The binder covers a mostly helical surface of the ribonuclease VapC, where hydrophobic side chains lie among lysines, glutamates and the residues of neighboring loops. It is a nanobody of 113 residues, numbered sequentially along the chain rather than by an antibody scheme. All structures and changes in binding described here come from computation, not experiment.

The target sequence: MSVAYVDANVFVYAFLKTKRALQPHEVKIKDAAKKIVTRINEGEKVVTSVVHFSEICNILDDYLPIEEALLIERGLLFRENILICDVSKDDYLKAVSVAEDQSVGINDALAYVLMKKRAIQKVYSFDKDFDAFADIRRTIE

The starting nanobody, which is the first running best: QVQLVESGGGLVQPGRSLRLSCAASGYTDSLNYMAWYRQAPGKQRELVASIIEDVWTNYADSVKGRFTISRDNGKNTVYLQMNSLKPEDTAVYYCNVDGGSYWGQGTQVTVSS

Co-folded model of the target and the binder:
């Protein structure tokens, strides 16, 4: 079974609750994110980075009570089946070149650089910018 | 006005099981985070288990494999299934929601011969 890279928005959509009723499209997104997170909670091995972890933290800290956000963040850090990769300036130097070539954001390009480094072909993400990369597959399943 | 009502505690022999439940009322929306804490005499209150959105669970190392947290989907009721109980599990058990500072009276669990 191949390992997937997981984008920050999967965790964000799974964990955040809105105060308003969700539209049917938004319900589908949240349900898909919750299915992925359920598999990770049950032990599916995934990879992300300290950069994407920082993005999760920034969003959770803004939208949840701090005690709740910290519990989620601690849980992500201590899960043995989640590899959170370090990121170097050299990784970003490669990412900026990729971002320019594909006209995507630098942190999406960073995810791609890290995926190539680890021979990962699958990314869990709701961000369609990953479709710019012909040699990886974006999925919400 | 938030109310937290814990139930299901009791006196049991080592190796037996108990199931705790907690109903949270006074909220207008479904709660995102629900958790069980416990406090033994002379000790600080500690997290036992937490659940986020009915999909994401965390456990204290001392209870992993023995305790299971669950909730009804979309409801503000949380459960703690406690199997293979040990004397060191003796404590008052409290539920907590959304990281709030409001605590109910708790439910006593006593594990003794």
């Amino acid at each position: 079974m191949s390992v997937a890279y997981v984008d920050a928005n999967v965790f964000v959509y799974a964990f955040l609750k809105t105060k308003r009723a969700l539209q049917p499209h938004e319900v589908k997104i949240k349900d898909a994110a919750k299915k992925i997170v359920t598999r990770i909670n049950e032990g599916e091995k995934v990879v992300t980075s300290v950069v994407h972890f920082s993005e999760i933290c920034n969003i959770l800290d803004d939208y949840l009570p701090i005690e709740e956000a910290l519990l989620i963040e601690r849980g992500l850090l201590f899960r043995e089946n989640i590899l959170i990769c370090d990121v170097s300036k050299d990784d970003y130097l490669k990412a900026v070149s990729v971002a320019e070539d594909q006209s995507v954001g630098i942190n999406d390009a960073l995810a791609y650089v890290l995926m190539k480094k680890r021979a990962i072909q699958k990314v869990y993400s709701f961000d369609k910018d990953f479709d710019a990369f012909a040699d990886i597959r974006r999925t919400i399943e | 006005q938030v109310q937290l009502v814990e139930s299901g505690g009791g006196l049991v022999q080592p190796g037996r099981s108990l199931r705790l439940s907690c109903a949270a009322s006074g909220y207008t929306d479904s709660l995102n985070y629900m958790a069980w804490y416990r406090q033994a005499p002379g000790k600080q209150r500690e997290l036992v288990a937490s659940i986020i959105e009915d999909v994401w669970t965390n456990y204290a190392d001392s209870v992993k494999g023995r305790f299971t947290i669950s909730r009804d989907n979309g409801k503000n009721t949380v459960y703690l299934q406690m199997n293979s109980l040990k004397p060191e599990d003796t404590a008052v058990y409290y539920c907590n929601v959304d990281g709030g500072s409001y605590w109910g009276q708790g439910t006593q669990v006593t594990v003794s011969s």

What happens when the binder takes four swaps together: serine 30 to glycine, leucine 31 to isoleucine, asparagine 32 to leucine and aspartate 54 to isoleucine? The mutant is predicted to be strongly deleterious. In the starting CDR1, Ser30 makes a backbone hydrogen bond to target Lys17, Leu31 grazes that lysine, and Asn32 hydrogen-bonds to target Glu68 and the Phe15 backbone. In CDR2, Asp54 forms a salt bridge with target Lys34. The mutant cannot be placed reliably; lost polar contacts may be why, but no single swap can be blamed.

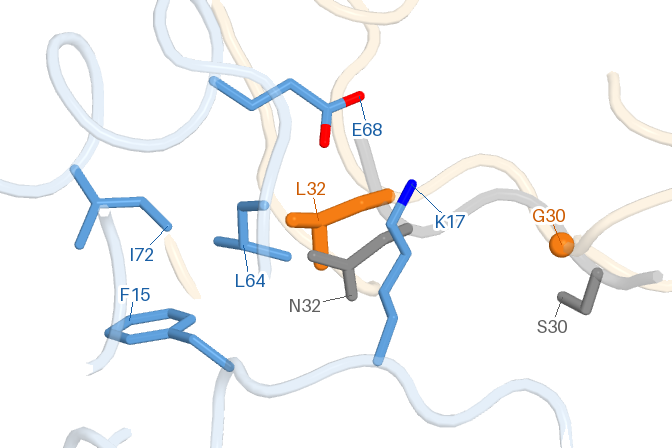
Asparagine 32 to leucine and serine 30 to glycine near target Phe15, Lys17 and Glu68, with old side chains gray, new ones orange and target residues blue. Here and below, any dashes link polar atoms that lie close in one sampled model; the discussion ignores those that don't recur across predictions.

How does valine 55 to isoleucine, in CDR2, fare? It is predicted to be neutral. Both residues rest against target Lys34 and make a backbone hydrogen bond to Asn41. Isoleucine also reaches target Phe15 and Val37, and nearby packing shifts, but the extra contact brings no clear gain.

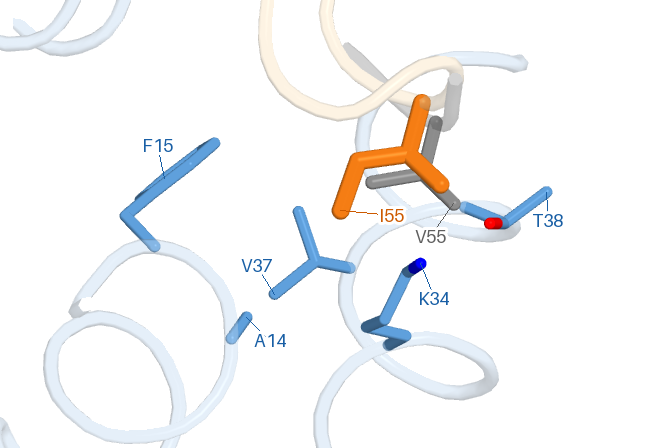
Valine 55 to isoleucine beside target Phe15, Lys34 and Val37.

What about aspartate 54 to tyrosine? The predicted effect is negligible. The salt bridge to target Lys34 becomes a glancing contact, and binder Ser30 and Asn58 lose hydrogen bonds while Ile52 and Glu53 gain packing. The bridge seems dispensable, or else the new packing compensates.

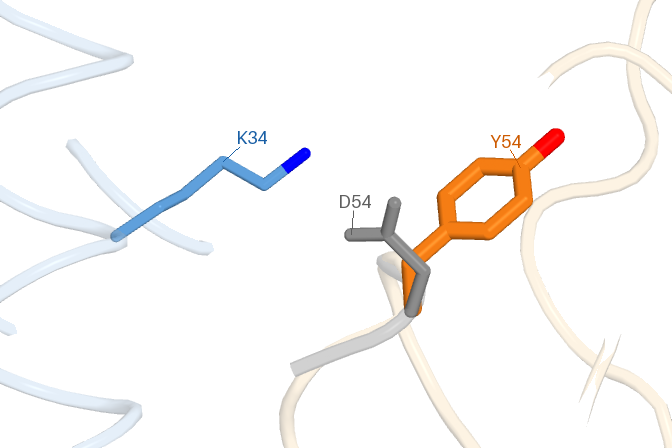
Aspartate 54 to tyrosine beside target Lys34.

What does serine 30 to phenylalanine do in CDR1? This swap is predicted to be neutral. The backbone hydrogen bond to target Lys17 disappears and the ring finds no lasting partner, suggesting that this position contributes little.

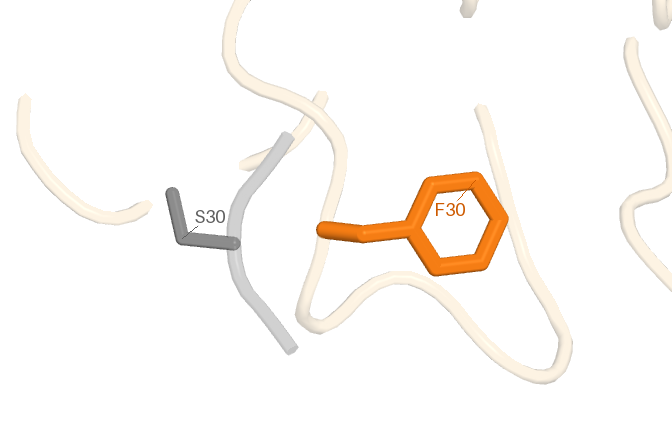
Serine 30 to phenylalanine, with the old binder laid onto the new pose and no target residue near enough to draw.

How does CDR2 respond to glutamate 53 to tyrosine? The predicted effect is negative. A salt bridge with target Lys34 gives way to packing against Phe15 and Lys17, while binder Trp56 trades target Ile40 for Ile72. Among these lysines, a carboxylate is probably worth more than a ring.

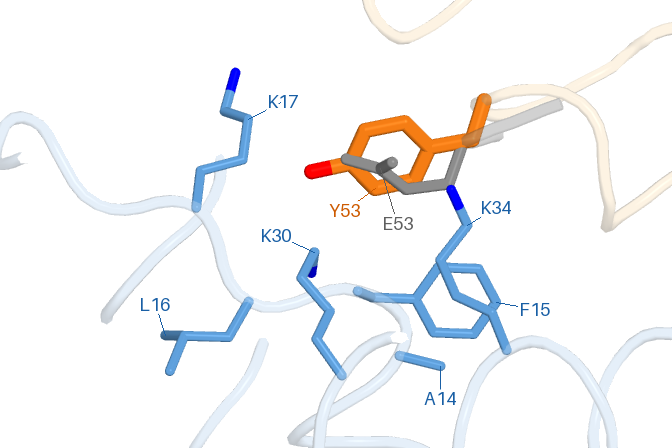
Glutamate 53 to tyrosine among target Phe15, Lys17, Lys30 and Lys34.

What follows from threonine 57 to asparagine, also in CDR2? It is predicted to be deleterious. Both residues make backbone hydrogen bonds to target Asn41 and Arg79, plus a further hydrogen bond to Asn41, so the contacts do not explain the loss.

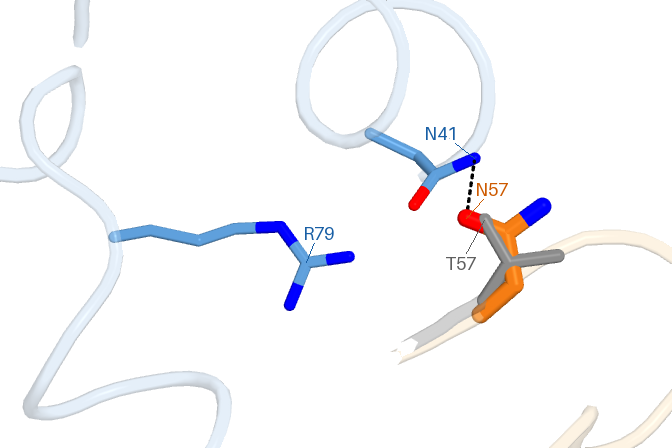
Threonine 57 to asparagine beside target Asn41 and Arg79.

And serine 30 to glutamine? The prediction is neutral. The backbone hydrogen bond to target Lys17 fades to a light touch. As with phenylalanine, losing that bond appears to cost little.

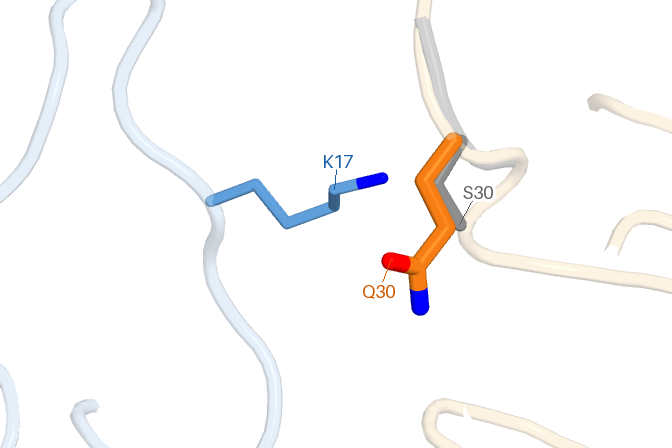
Serine 30 to glutamine beside target Lys17.

In CDR3, what is the effect of aspartate 98 to glutamate? Essentially no change is predicted. Asp98 sits near target Glu68, which is also negatively charged, and the longer side chain leaves those like charges close together.

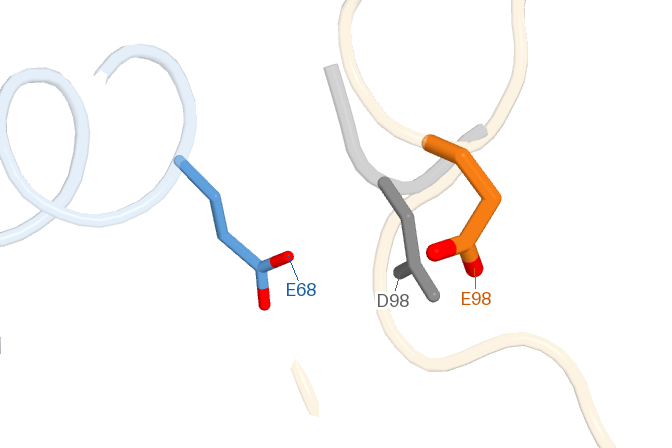
Aspartate 98 to glutamate beside target Glu68.

What comes of combining aspartate 29 to asparagine, asparagine 32 to glycine, aspartate 54 to isoleucine and tryptophan 56 to tyrosine? The predicted effect is strongly negative, and no dependable pose emerges. Binder Asp29 only brushes target Lys17, whereas Asn32 and Asp54 supply hydrogen bonds and a salt bridge. Trp56, in CDR2, nestles among target Phe11, Phe15, Val37, Ile40, Asn41, Leu76 and Arg79. A smaller ring may fill that site poorly, though the swaps cannot be separated.

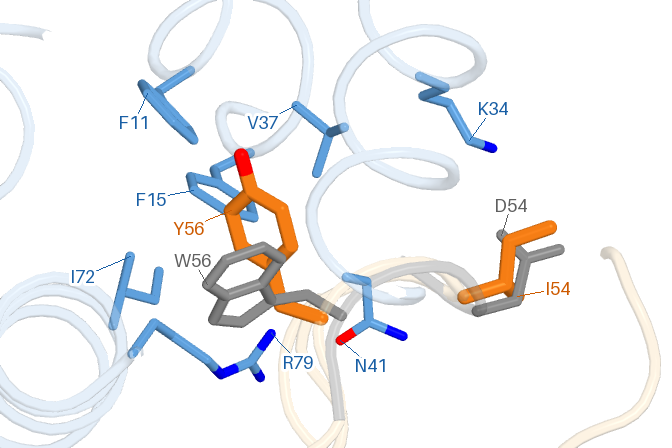
Tryptophan 56 to tyrosine and aspartate 54 to isoleucine, laid onto the earlier pose, near target Phe15, Lys34, Val37 and Arg79.

How does aspartate 98 to glycine fare? It is predicted to be beneficial and becomes the running best. Glycine makes no stable contact with the target, but the acid beside target Glu68 is gone. Since glutamate keeps the charge and changes little, relief of repulsion is the likely reason.

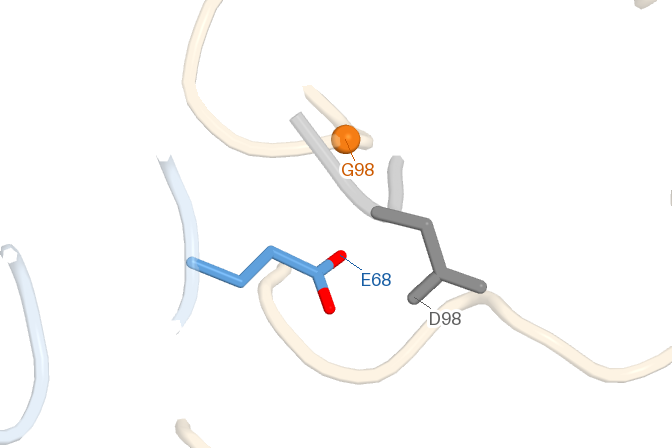
Aspartate 98 to glycine beside target Glu68.

With Gly98 carried forward, what does tryptophan 56 to glutamate do? A large negative effect is predicted, and the binder has no well-defined placement. The indole lies against a largely hydrophobic patch that includes target Phe11, Phe15, Val37, Ile40, Leu76 and Ile82. Glutamate presumably forfeits that packing and brings a charge that is costly to bury.

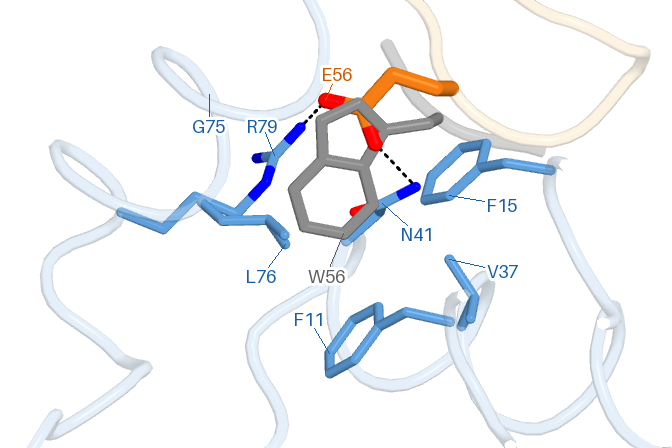
Tryptophan 56 to glutamate among target Phe11, Phe15, Val37, Leu76 and Arg79.

What about asparagine 58 to glutamate, in CDR2? The predicted effect is positive, and the swap joins Gly98 in the running best. Asn58 hydrogen-bonds to target Arg79, whereas Glu58 only skims Gly75 and Arg79, and binder Glu53 loses its salt bridge to target Lys34. These contacts do not account for the gain, although attraction between the new acid and the arginine is plausible.

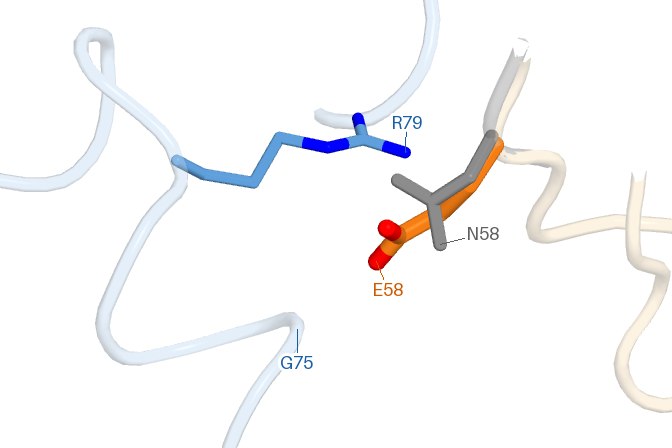
Asparagine 58 to glutamate beside target Gly75 and Arg79.

How does CDR3 take glycine 99 to alanine? The mutant is predicted to be neutral. Glycine makes only faint contact with target Glu67, Glu68 and Leu71. The added methyl settles against the two glutamates, apparently to little effect.

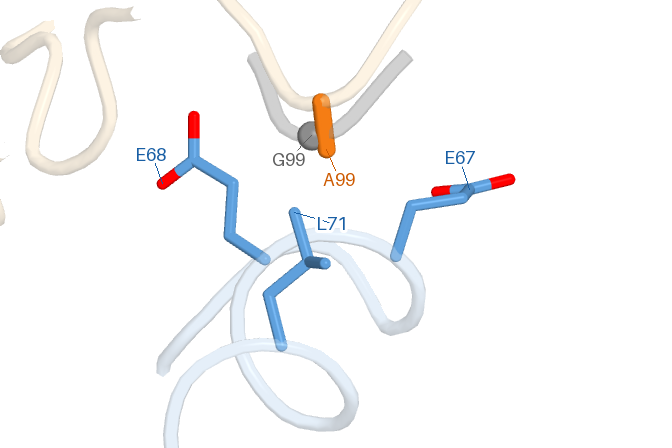
Glycine 99 to alanine beside target Glu67, Glu68 and Leu71.

What results from serine 30 to tyrosine, tyrosine 33 to glutamine, isoleucine 52 to tryptophan and glutamate 53 to glutamine? Together they are predicted to be deleterious. In CDR1, Tyr30 regains a backbone hydrogen bond to target Lys17, while Gln33 keeps target Leu71 but loses Glu68. In CDR2, Trp52 extends the packing from target Phe15 and Ile72 to Leu64 and Glu68. It and Gln53 both hydrogen-bond to the target's Phe15 backbone, but position 53 loses its packing and the salt bridge that Glu53 now makes with target Lys30. Binder Asn32 and Val55 also lose hydrogen bonds. The new contacts may displace better ones, though no swap is isolated.

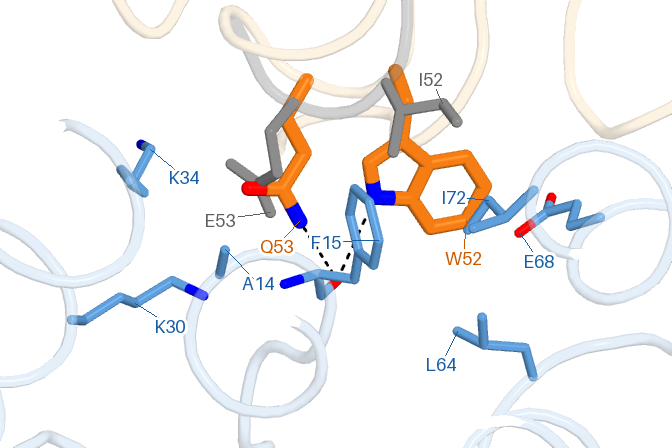
Glutamate 53 to glutamine and isoleucine 52 to tryptophan near target Phe15, Lys30, Glu68 and Ile72.

What results from asparagine 32 to tyrosine, aspartate 54 to glycine, valine 55 to isoleucine and glycine 99 to valine? This mutant is predicted to be beneficial, and all four swaps enter the running best. Tyr32 keeps the hydrogen bond to the target's Phe15 backbone and the contact with Lys17, and trades a backbone hydrogen bond to Glu68 for packing against Phe15, Leu64, Glu68 and Ile72. Gly54 gives up the salt bridge to target Lys34, Ile55 adds target Val37, and Val99 leans on target Glu67 and Leu71. Binder Tyr33 and Glu53 shed some packing, while Glu53 gains a backbone hydrogen bond to target Lys34. Broader hydrophobic contact may explain the gain, but the credit belongs to the set.

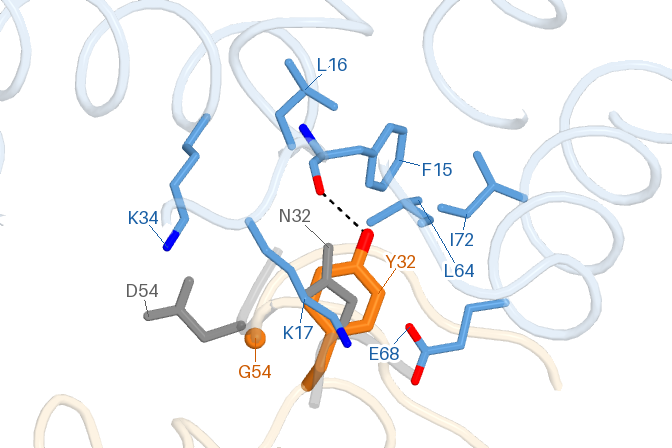
Asparagine 32 to tyrosine and aspartate 54 to glycine near target Phe15, Lys34, Leu64, Glu68 and Ile72.

From there, what does tyrosine 32 to valine do? It is predicted to be strongly deleterious. Valine still touches target Lys17 and Glu68, but loses the hydrogen bond to Phe15 and the packing with Phe15, Leu64 and Ile72. A restored salt bridge from binder Glu53 to target Lys34 does not make up the difference.

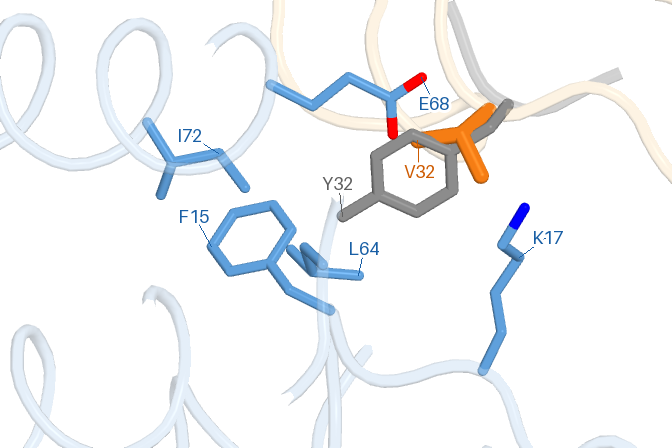
Tyrosine 32 to valine among target Phe15, Lys17, Leu64, Glu68 and Ile72.

How does glutamate 53 to tryptophan fare? Its predicted effect is negative. Tryptophan lies against target Phe15, Lys17 and Lys34 and hydrogen-bonds to the Phe15 backbone, at the cost of the salt bridge to Lys30 and the backbone hydrogen bond to Lys34. As with tyrosine here, aromatic contact seems a poor substitute for charge.

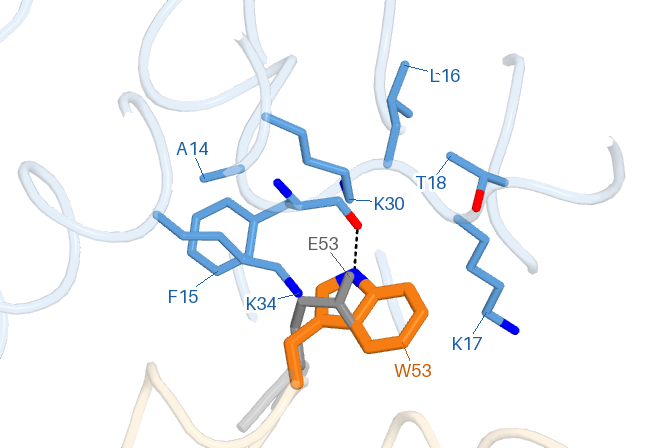
Glutamate 53 to tryptophan among target Phe15, Lys17, Lys30 and Lys34.

What about tyrosine 32 to serine? The swap is predicted to be neutral, and Tyr32 stays. Serine loses the ring's broad packing and the bond to target Phe15, yet touches Lys17 and hydrogen-bonds to Glu68. Binder Glu53 regains its bridge to target Lys34, and binder Ile55 and Trp56 add packing. Lost bulk alone therefore cannot explain the valine result; a side chain able to hydrogen-bond may matter more.

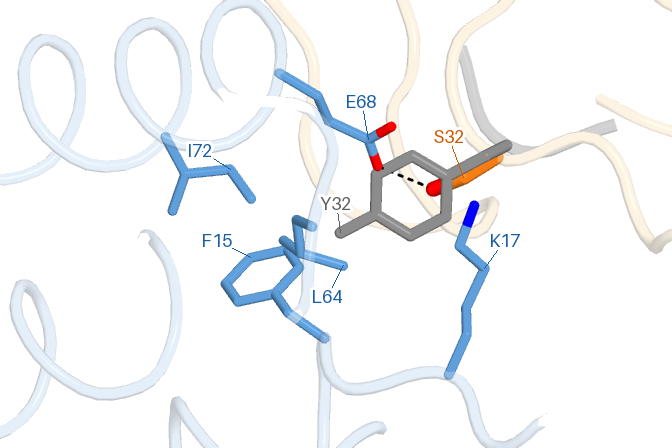
Tyrosine 32 to serine among target Phe15, Lys17, Leu64, Glu68 and Ile72.

The best design overall carries asparagine 32 to tyrosine, aspartate 54 to glycine, valine 55 to isoleucine, asparagine 58 to glutamate, aspartate 98 to glycine and glycine 99 to valine. Their combined predicted effect is strongly positive relative to the start, with moderate confidence in the modelled interface.

Its sequence: QVQLVESGGGLVQPGRSLRLSCAASGYTDSLYYMAWYRQAPGKQRELVASIIEGIWTEYADSVKGRFTISRDNGKNTVYLQMNSLKPEDTAVYYCNVGVGSYWGQGTQVTVSS

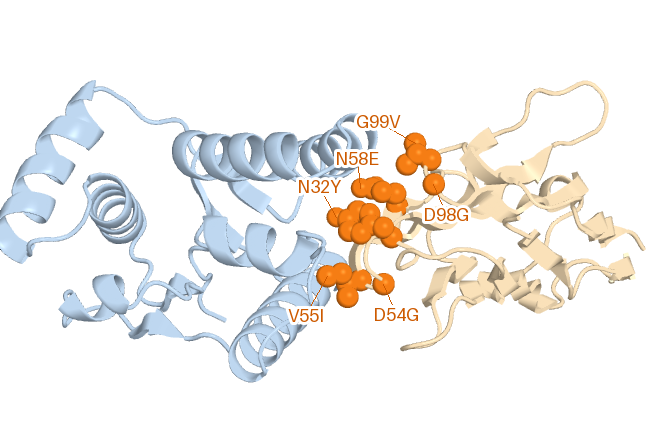
The whole final complex, with the target pale blue, the binder pale orange and side chains that differ from the start as orange spheres.

Against this target, the predictions favor a binder anchored through CDR2. Trp56 supplies a large aromatic side chain for the patch around target Phe15, Val37 and Leu76, supported by hydrophobic residues at binder positions 52 and 55. Threonine is preferred to asparagine at 57, which hydrogen-bonds to target Asn41 and Arg79. Acids suit the basic flanks: in the final model, binder Glu53 forms a salt bridge with target Lys30, and binder Glu58 with target Arg79.

Around target Glu68, the predictions favor a hydrogen-bonding residue such as tyrosine or serine at binder position 32 and glycine over an acid at 98, while Tyr33 and Val99 cover target Leu71. Binder positions 30 and 54 appear tolerant. The changes to avoid are an acid in place of Trp56, an aromatic ring in place of Glu53, and valine at 32. Extra contacts alone are not enough for a predicted gain.